Q: The target is phosphinothricin acetyltransferase, from bacteria, with this sequence: MHIRPVHISDAQAICDIYNHYVINTAISFEQHPVTAEDMARRITEISSQYPWLVAETDTGVVGYAYATGWRGRPAYRHTVESTIYLRADTLRGGIGKPLYTALLDELRARQFHAVVGCIALPNPASVAFHERCGFRKVAHFSEVGRKFEQWLDAGFWEVRL

The starting minibinder is: GVEGLTKEQRKEFLIAAYRRLYAFMKTPEAQKAKKALGLNFNELRALFMKTTMEQLANGEIKP

The two are predicted to dock like this:
Amino acid sequence: MHIRPVHISDAQAICDIYNHYVINTAISFEQHPVTAEDMARRITEISSQYPWLVAETDTGVVGYAYATGWRGRPAYRHTVESTIYLRADTLRGGIGKPLYTALLDELRARQFHAVVGCIALPNPASVAFHERCGFRKVAHFSEVGRKFEQWLDAGFWEVRL
Amino acid sequence: GVEGLTKEQRKEFLIAAYRRLYAFMKTPEAQKAKKALGLNFNELRALFMKTTMEQLANGEIKP
Repeated sequence: MHIRPVHISDAQAICDIYNHYVINTAISFEQHPVTAEDMARRITEISSQYPWLVAETDTGVVGYAYATGWRGRPAYRHTVESTIYLRADTLRGGIGKPLYTALLDELRARQFHAVVGCIALPNPASVAFHERCGFRKVAHFSEVGRKFEQWLDAGFWEVRL
Repeated sequence: GVEGLTKEQRKEFLIAAYRRLYAFMKTPEAQKAKKALGLNFNELRALFMKTTMEQLANGEIKP
């Protein structure tokens, strides 16, 4: 496994990973799959300001993780929101913690102060994973999302760098 | 063609195409196709998506 910065040529592979979750799960906020062109624009815009990493094996890109700004006002500039997705067939392959740790290390090197992850609930696997990576639960909002005709909770997990 | 699709058609066809992609990538035929075409897996996925979207748009297959 090799962890590296994203290249624009990764857009299709990242899109394939993300759209599995968009189509088949409630853990993404997206209701409709994104095109590879849309993903390429997101990669370009986000990676210009924040780290975006991929994990790669002989089967291609198997996961990605990136950060974005937490909130728009300047007082929030030291806090980012983190995102991580793994290719569904690799969820038990030990890829997540090294990838997320690499993102956190890069954010620390760039002198960010705090990282916030948003988890659609229930999701015991994602909760346990974030907590193994050092995040702690800081908020729980009931029935703030809607997908598949179901009301969904959102929780927030935080780690200090 | 794909450029003639409405936003709603494009969304419907993307769902159908990705479901077919995910099913295809689990089969031994994906590895055979990769080798026969001289592609890496990312290129194979991209080719599959492009081809499938074109077939959906021109009516050769149904969503």

All structures and outcomes here are computed predictions, with no laboratory measurement behind them.

What does the binder substitution I15T do?

A: It ranks about level with the start, which remains the running best. The binder's Ile15, in helix 1, rests against the target's Pro33, and the smaller, more polar threonine does too. Elsewhere, the binder's Leu14 reaches the target's Thr35, while its Tyr18 loses a hydrogen bond to the target's Asn19.

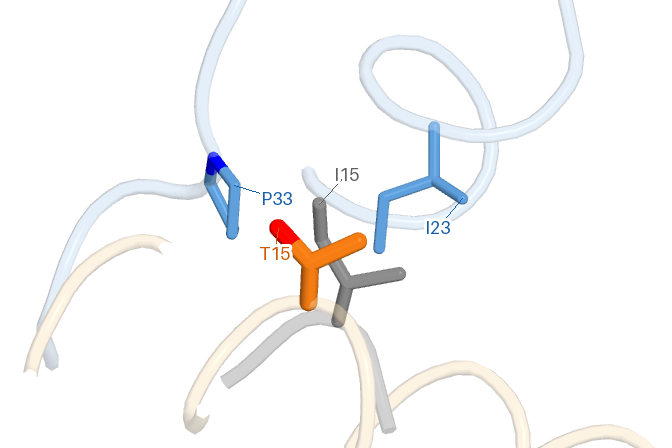
I15T near the target's Ile23 and Pro33, with the old side chain gray, the new one orange and target residues blue. Only one of the repeated predictions is pictured each time, with dashes for its possible hydrogen bonds; the text counts only contacts that most of the models share.

Q: And Y22R, in the same helix?

A: That ranks worse. The binder's Tyr22 lies against the target's Asn19 and His20 and hydrogen-bonds to the target backbone at Asp16 and His20. Arginine yields no reliable placement of the binder, perhaps because a flexible, charged chain cannot replace a rigid ring tipped with a hydroxyl.

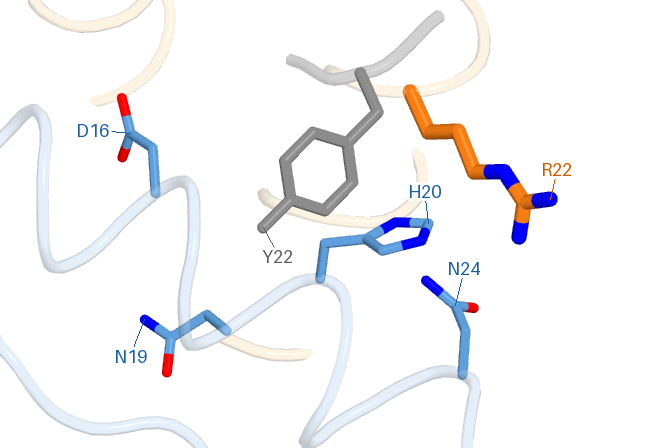
Y22R with the target's Asp16, Asn19, His20 and Asn24.

Q: How does L14F fare?

A: Worse than the running best. The binder's Leu14, also in helix 1, makes a nonpolar contact with the target's Pro33. Phenylalanine is nonpolar too, yet the predicted arrangement becomes uncertain, so size or shape may matter here.

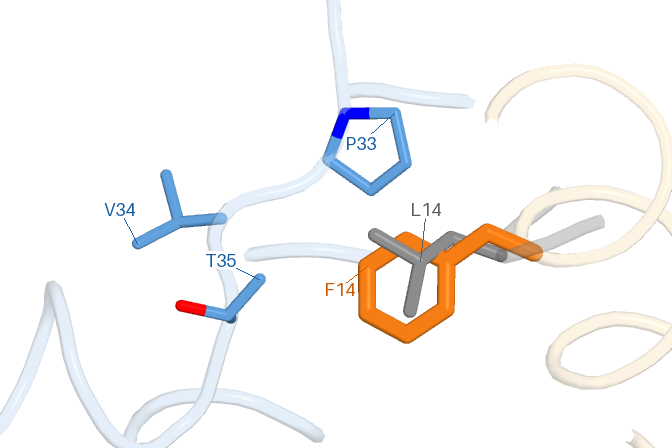
L14F beside the target's Pro33, Val34 and Thr35.

Q: What about L14Y?

A: It also ranks worse and is dropped. Leucine's contact with the target's Pro33 again gives way to an uncertain complex, suggesting that an aromatic ring fits poorly against this loop.

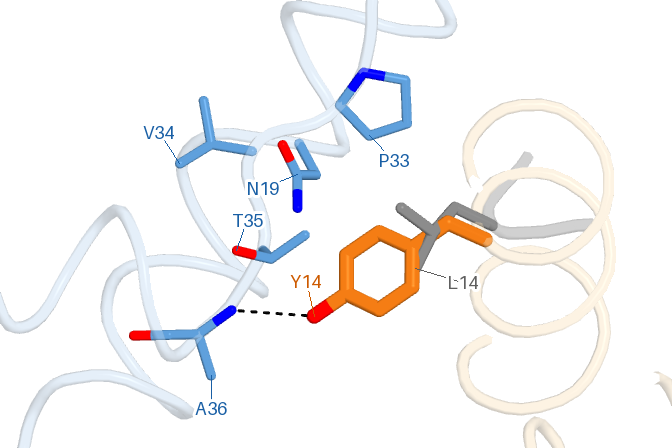
L14Y with the target's Asn19, Pro33, Val34, Thr35 and Ala36.

Q: What happens with L21M, further along helix 1?

A: The variant ranks better and becomes the running best. The binder's Leu21 only grazes the target's Asp16, whereas methionine settles against it, probably because its unbranched chain reaches further. The binder's Asn42 also picks up contact with the target's Gly60.

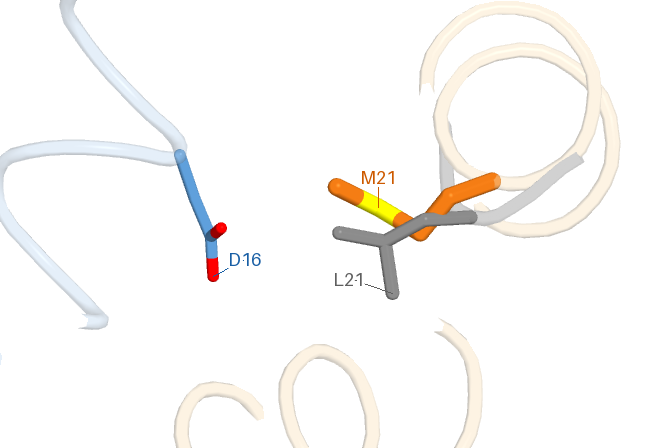
L21M next to the target's Asp16.

Q: And F41D, in helix 3?

A: It ranks far better and is carried forward. The binder's Phe41 simply leans on the target's Thr59. Aspartate keeps that contact, adds a backbone-to-backbone hydrogen bond there, and forms a salt bridge with the target's Arg87, despite the like charge of the target's Asp89 nearby. The binder's Asn40 now touches Thr59, and its Asn42 hydrogen-bonds to the target backbone at Thr59 and Val61. A small acidic residue seems to let this stretch nestle against the target's loop.

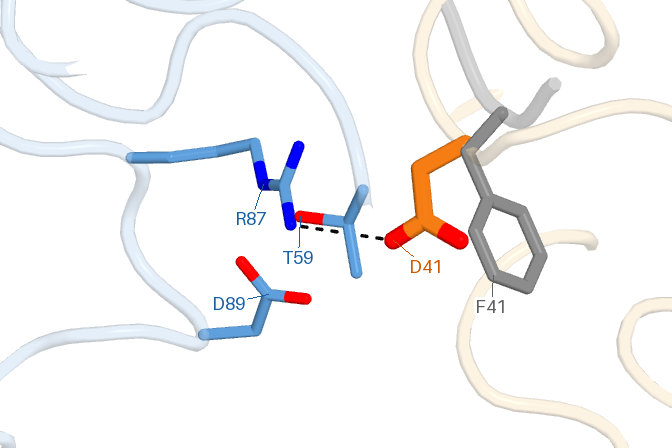
F41D among the target's Thr59, Arg87 and Asp89.

Q: What does L14Q do?

A: It ranks worse. Where leucine sits against the target's Pro33, polar glutamine merely brushes Pro33, Val34 and Thr35. The binder's Tyr18 gains contact with Pro33 but loses a hydrogen bond to the target's Gln12. With the aromatic results, this points to a preference for a medium-sized aliphatic side chain.

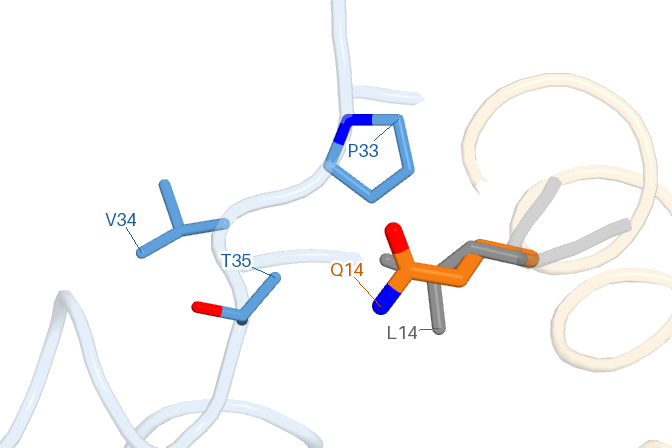
L14Q beside the target's Pro33, Val34 and Thr35.

Q: How about L14T together with N42V?

A: The pair ranks far worse. In the running best, the binder's Leu14 touches the target's Pro33, and its Asn42, in helix 3, engages the target's Thr59, Gly60 and Val61. The variant has no trustworthy docked position. Either substitution could be responsible, since neither appears alone.

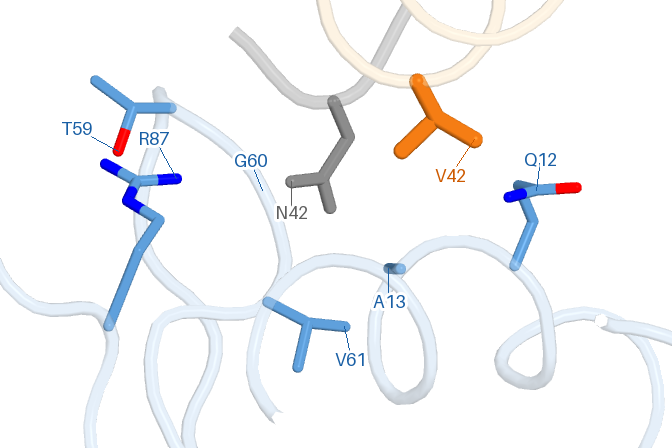
N42V with the target's Gln12, Ala13, Thr59, Gly60, Val61 and Arg87.

Q: And N42S by itself?

A: This one ranks better and takes over as the running best. Serine keeps asparagine's hydrogen bonds to the target backbone at Thr59 and Val61, though not its contact with Gly60. The binder's Leu14 gains the target's Thr35, but its Tyr18 loses the bond to the target's Gln12, and its Asp41 loses the salt bridge. A smaller polar residue may fit more easily, but the contacts do not clearly explain the gain.

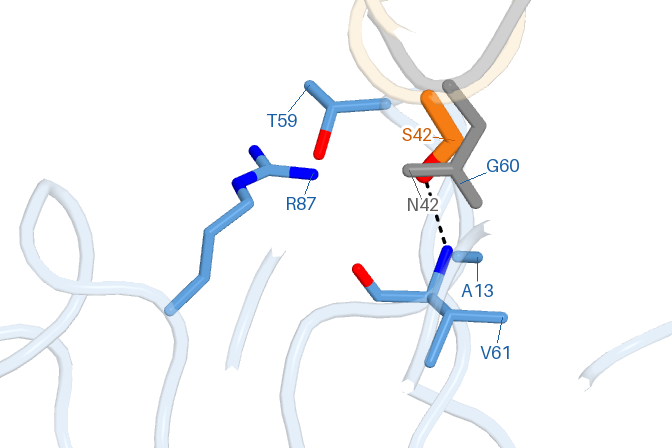
N42S with the target's Ala13, Thr59, Gly60, Val61 and Arg87.

Q: What comes of K11R, in helix 1?

A: The ranking hardly moves, so the substitution is not kept. The binder's Lys11 has no consistent partner in the running best. Arginine lies against the target's His32, a contact that apparently adds little.

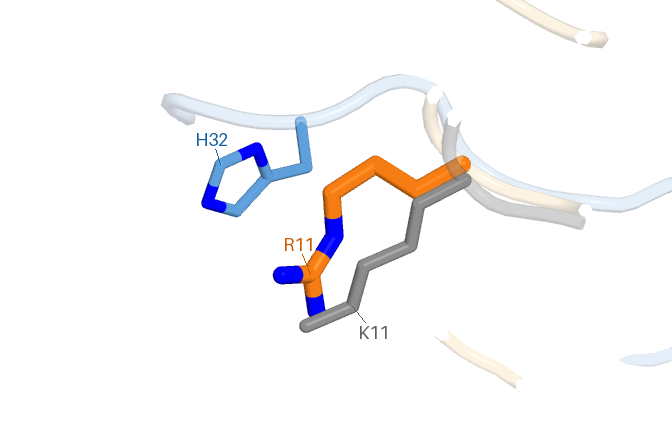
K11R near the target's His32.

Q: What about Y18P with A46I?

A: Together they rank far worse. The binder's Tyr18, in helix 1, hydrogen-bonds to the target's Asp16 and Asn19 and presses against both and Ile23. The binder's Ala46, in helix 3, skims the target's Gln12 and Asp16. The variant cannot be placed with confidence. Proline removes the ring and may disrupt the helix, while isoleucine may crowd the interface, but their effects cannot be separated.

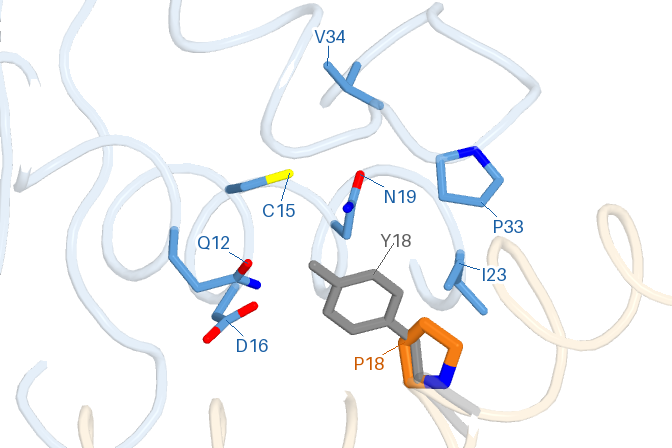
Y18P, overlaid on the earlier design's pose, with the target's Gln12, Cys15, Asp16, Asn19, Ile23, Pro33 and Val34.

Q: And K11R combined with R45M?

A: The combination ranks better, and both substitutions are kept. The binder's Arg11 again meets the target's His32. In helix 3, the binder's Arg45 sits against the target's Arg87, positive beside positive, whereas neutral methionine contacts both Arg87 and the target's Asp16. The binder's Asp41 trades close packing on Arg87 for a restored salt bridge, and its Ser42 gains a hydrogen bond to that arginine. Since K11R alone changes little, R45M probably supplies the gain by relieving charge repulsion.

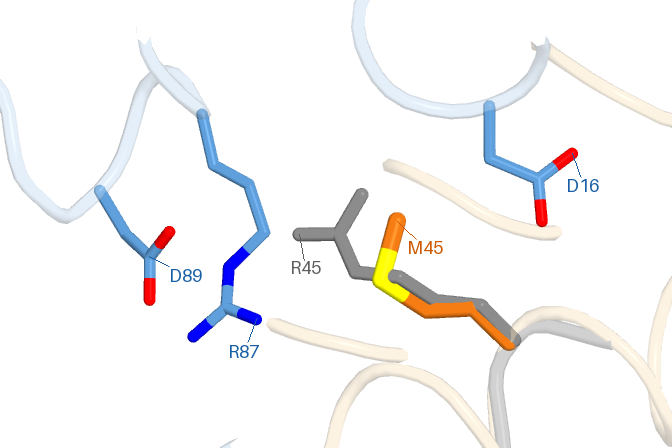
R45M with the target's Asp16, Arg87 and Asp89.

Q: How does Y18Q do?

A: Far worse than the running best. Tyrosine's contacts with the target's Asp16, Asn19 and Ile23 vanish, and the binder is predicted to sit differently, with glutamine hydrogen-bonding to the target's Asn123. Hydrogen-bonding ability without the ring seems insufficient to hold the original site.

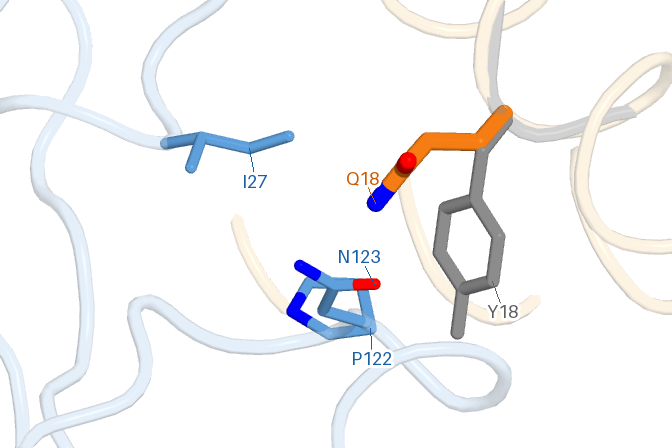
Y18Q, with the old binder overlaid on the new pose, near the target's Ile27, Pro122 and Asn123.

Q: What happens with K35E and D41S?

A: This variant ranks far worse. Binder position 35, in helix 2, has no stable target contact as lysine or glutamate. The binder's Asp41 engages the target's Thr59 and Arg87, but Ser41 hydrogen-bonds to the target's Gln150 in a different binding arrangement. Losing the acidic group is a plausible cause, though K35E may contribute.

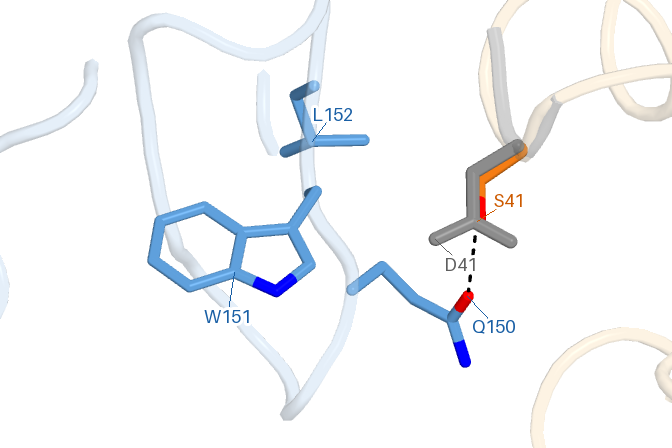
D41S, with the old binder overlaid on the new pose, near the target's Gln150, Trp151 and Leu152.

Q: And D41L alone?

A: It ranks far worse too, with no dependable model of the complex. Leucine resembles aspartate in shape but cannot form its salt bridge with the target's Arg87. Phenylalanine also ranks below aspartate here, so nonpolar side chains appear ill suited to this spot.

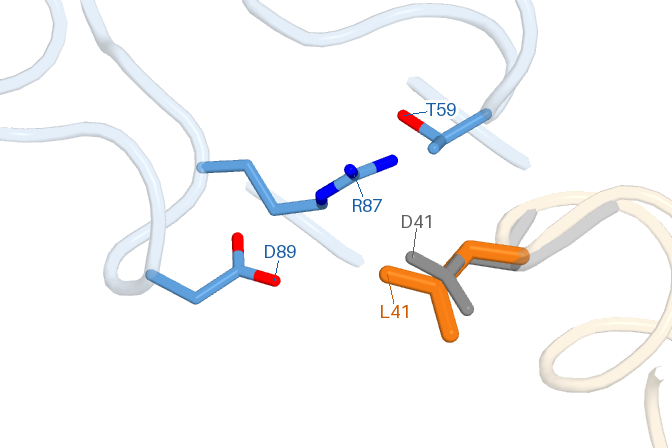
D41L among the target's Thr59, Arg87 and Asp89.

Q: What does Y22F do?

A: The result is a far worse ranking and an uncertain placement. Phenylalanine retains the ring that lies on the target's Asn19 and His20 and lacks only the hydroxyl. That suggests tyrosine's hydrogen bonding to the target backbone is important.

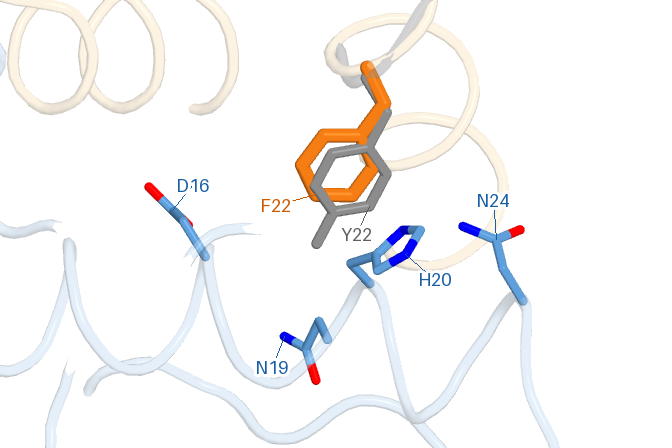
Y22F, overlaid on the earlier design's pose, with the target's Asp16, Asn19, His20 and Asn24.

Q: How about Y18M?

A: Methionine ranks far worse than tyrosine, and the prediction finds no convincing fit. It offers nonpolar bulk but has neither a flat ring nor a hydroxyl for the target's Asp16 and Asn19. Given the glutamine result, this position probably needs packing and hydrogen bonding together.

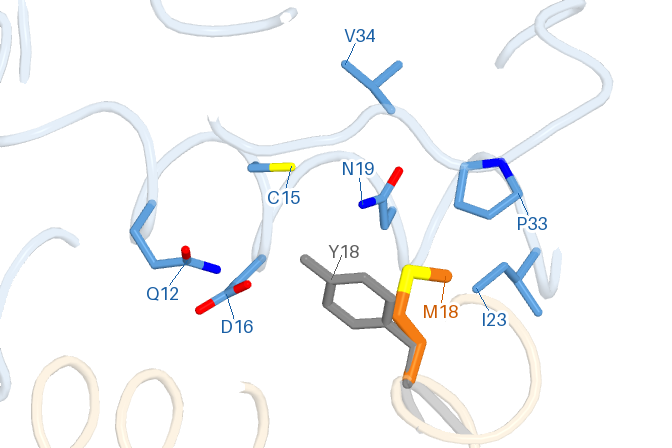
Y18M, overlaid on the earlier design's pose, with the target's Gln12, Cys15, Asp16, Asn19, Ile23, Pro33 and Val34.

Q: And A46R?

A: It ranks far worse. Alanine only skims the target's Gln12 and Asp16, while arginine pushes up against Gln12. The binder's Arg19 and Asp41 gain contact with the target's Ile23 and Arg87 respectively, but its Met21 comes off Asp16. Extra bulk may disturb the fit, although these shifts hardly explain so large a drop.

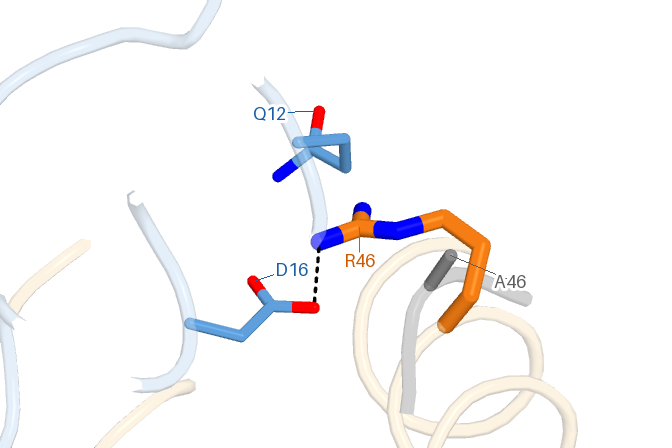
A46R beside the target's Gln12 and Asp16.

Q: What about I15V with Y18D?

A: The pair ranks far worse, leaving the binder's position unresolved. Valine shortens the side chain touching the target's Pro33, and aspartate replaces tyrosine's ring and hydroxyl with a negative charge near the target's Asp16. Other results at these positions make Y18D the likelier cause, but neither substitution is isolated.

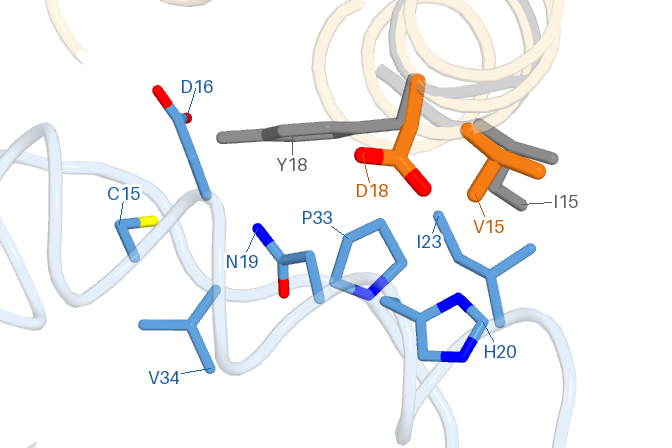
Y18D and I15V, overlaid on the earlier design's pose, with the target's Cys15, Asp16, Asn19, His20, Ile23, Pro33 and Val34.

Q: Which design ranks best overall?

A: The one carrying K11R, L21M, F41D, N42S and R45M. It ranks far better than the start, and its interface is predicted with confidence. Its sequence is: GVEGLTKEQRREFLIAAYRRMYAFMKTPEAQKAKKALGLNDSELMALFMKTTMEQLANGEIKP

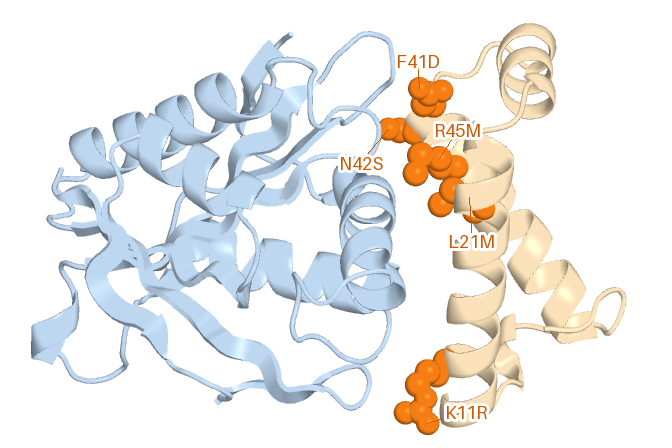
The whole final complex, with the target pale blue, the binder pale orange and side chains that differ from the start as orange spheres.

Q: What does this target want from a binder?

A: On binder helix 1, the predictions favor tyrosines at 18 and 22, combining ring packing with hydrogen bonds along the target helix from Asp16 to Ile23. They prefer methionine at 21 against the target's Asp16, and leucine at 14 against its Pro33 and Thr35. Binder positions 11 and 15 appear more forgiving. The binder's Arg10 forms a salt bridge with the target's Glu37, though its importance is untested.

On binder helix 3, they favor aspartate at 41, serine at 42 and neutral methionine at 45, which together engage the target's Arg87 and its loop from Thr59 to Val61. Alanine is the safer choice at 46.

The predictions argue against replacing either tyrosine, even with phenylalanine at 22. They also disfavor aromatic rings or glutamine at binder position 14, nonpolar side chains at 41, arginine at 46, and a positive charge at 45 facing the target's Arg87.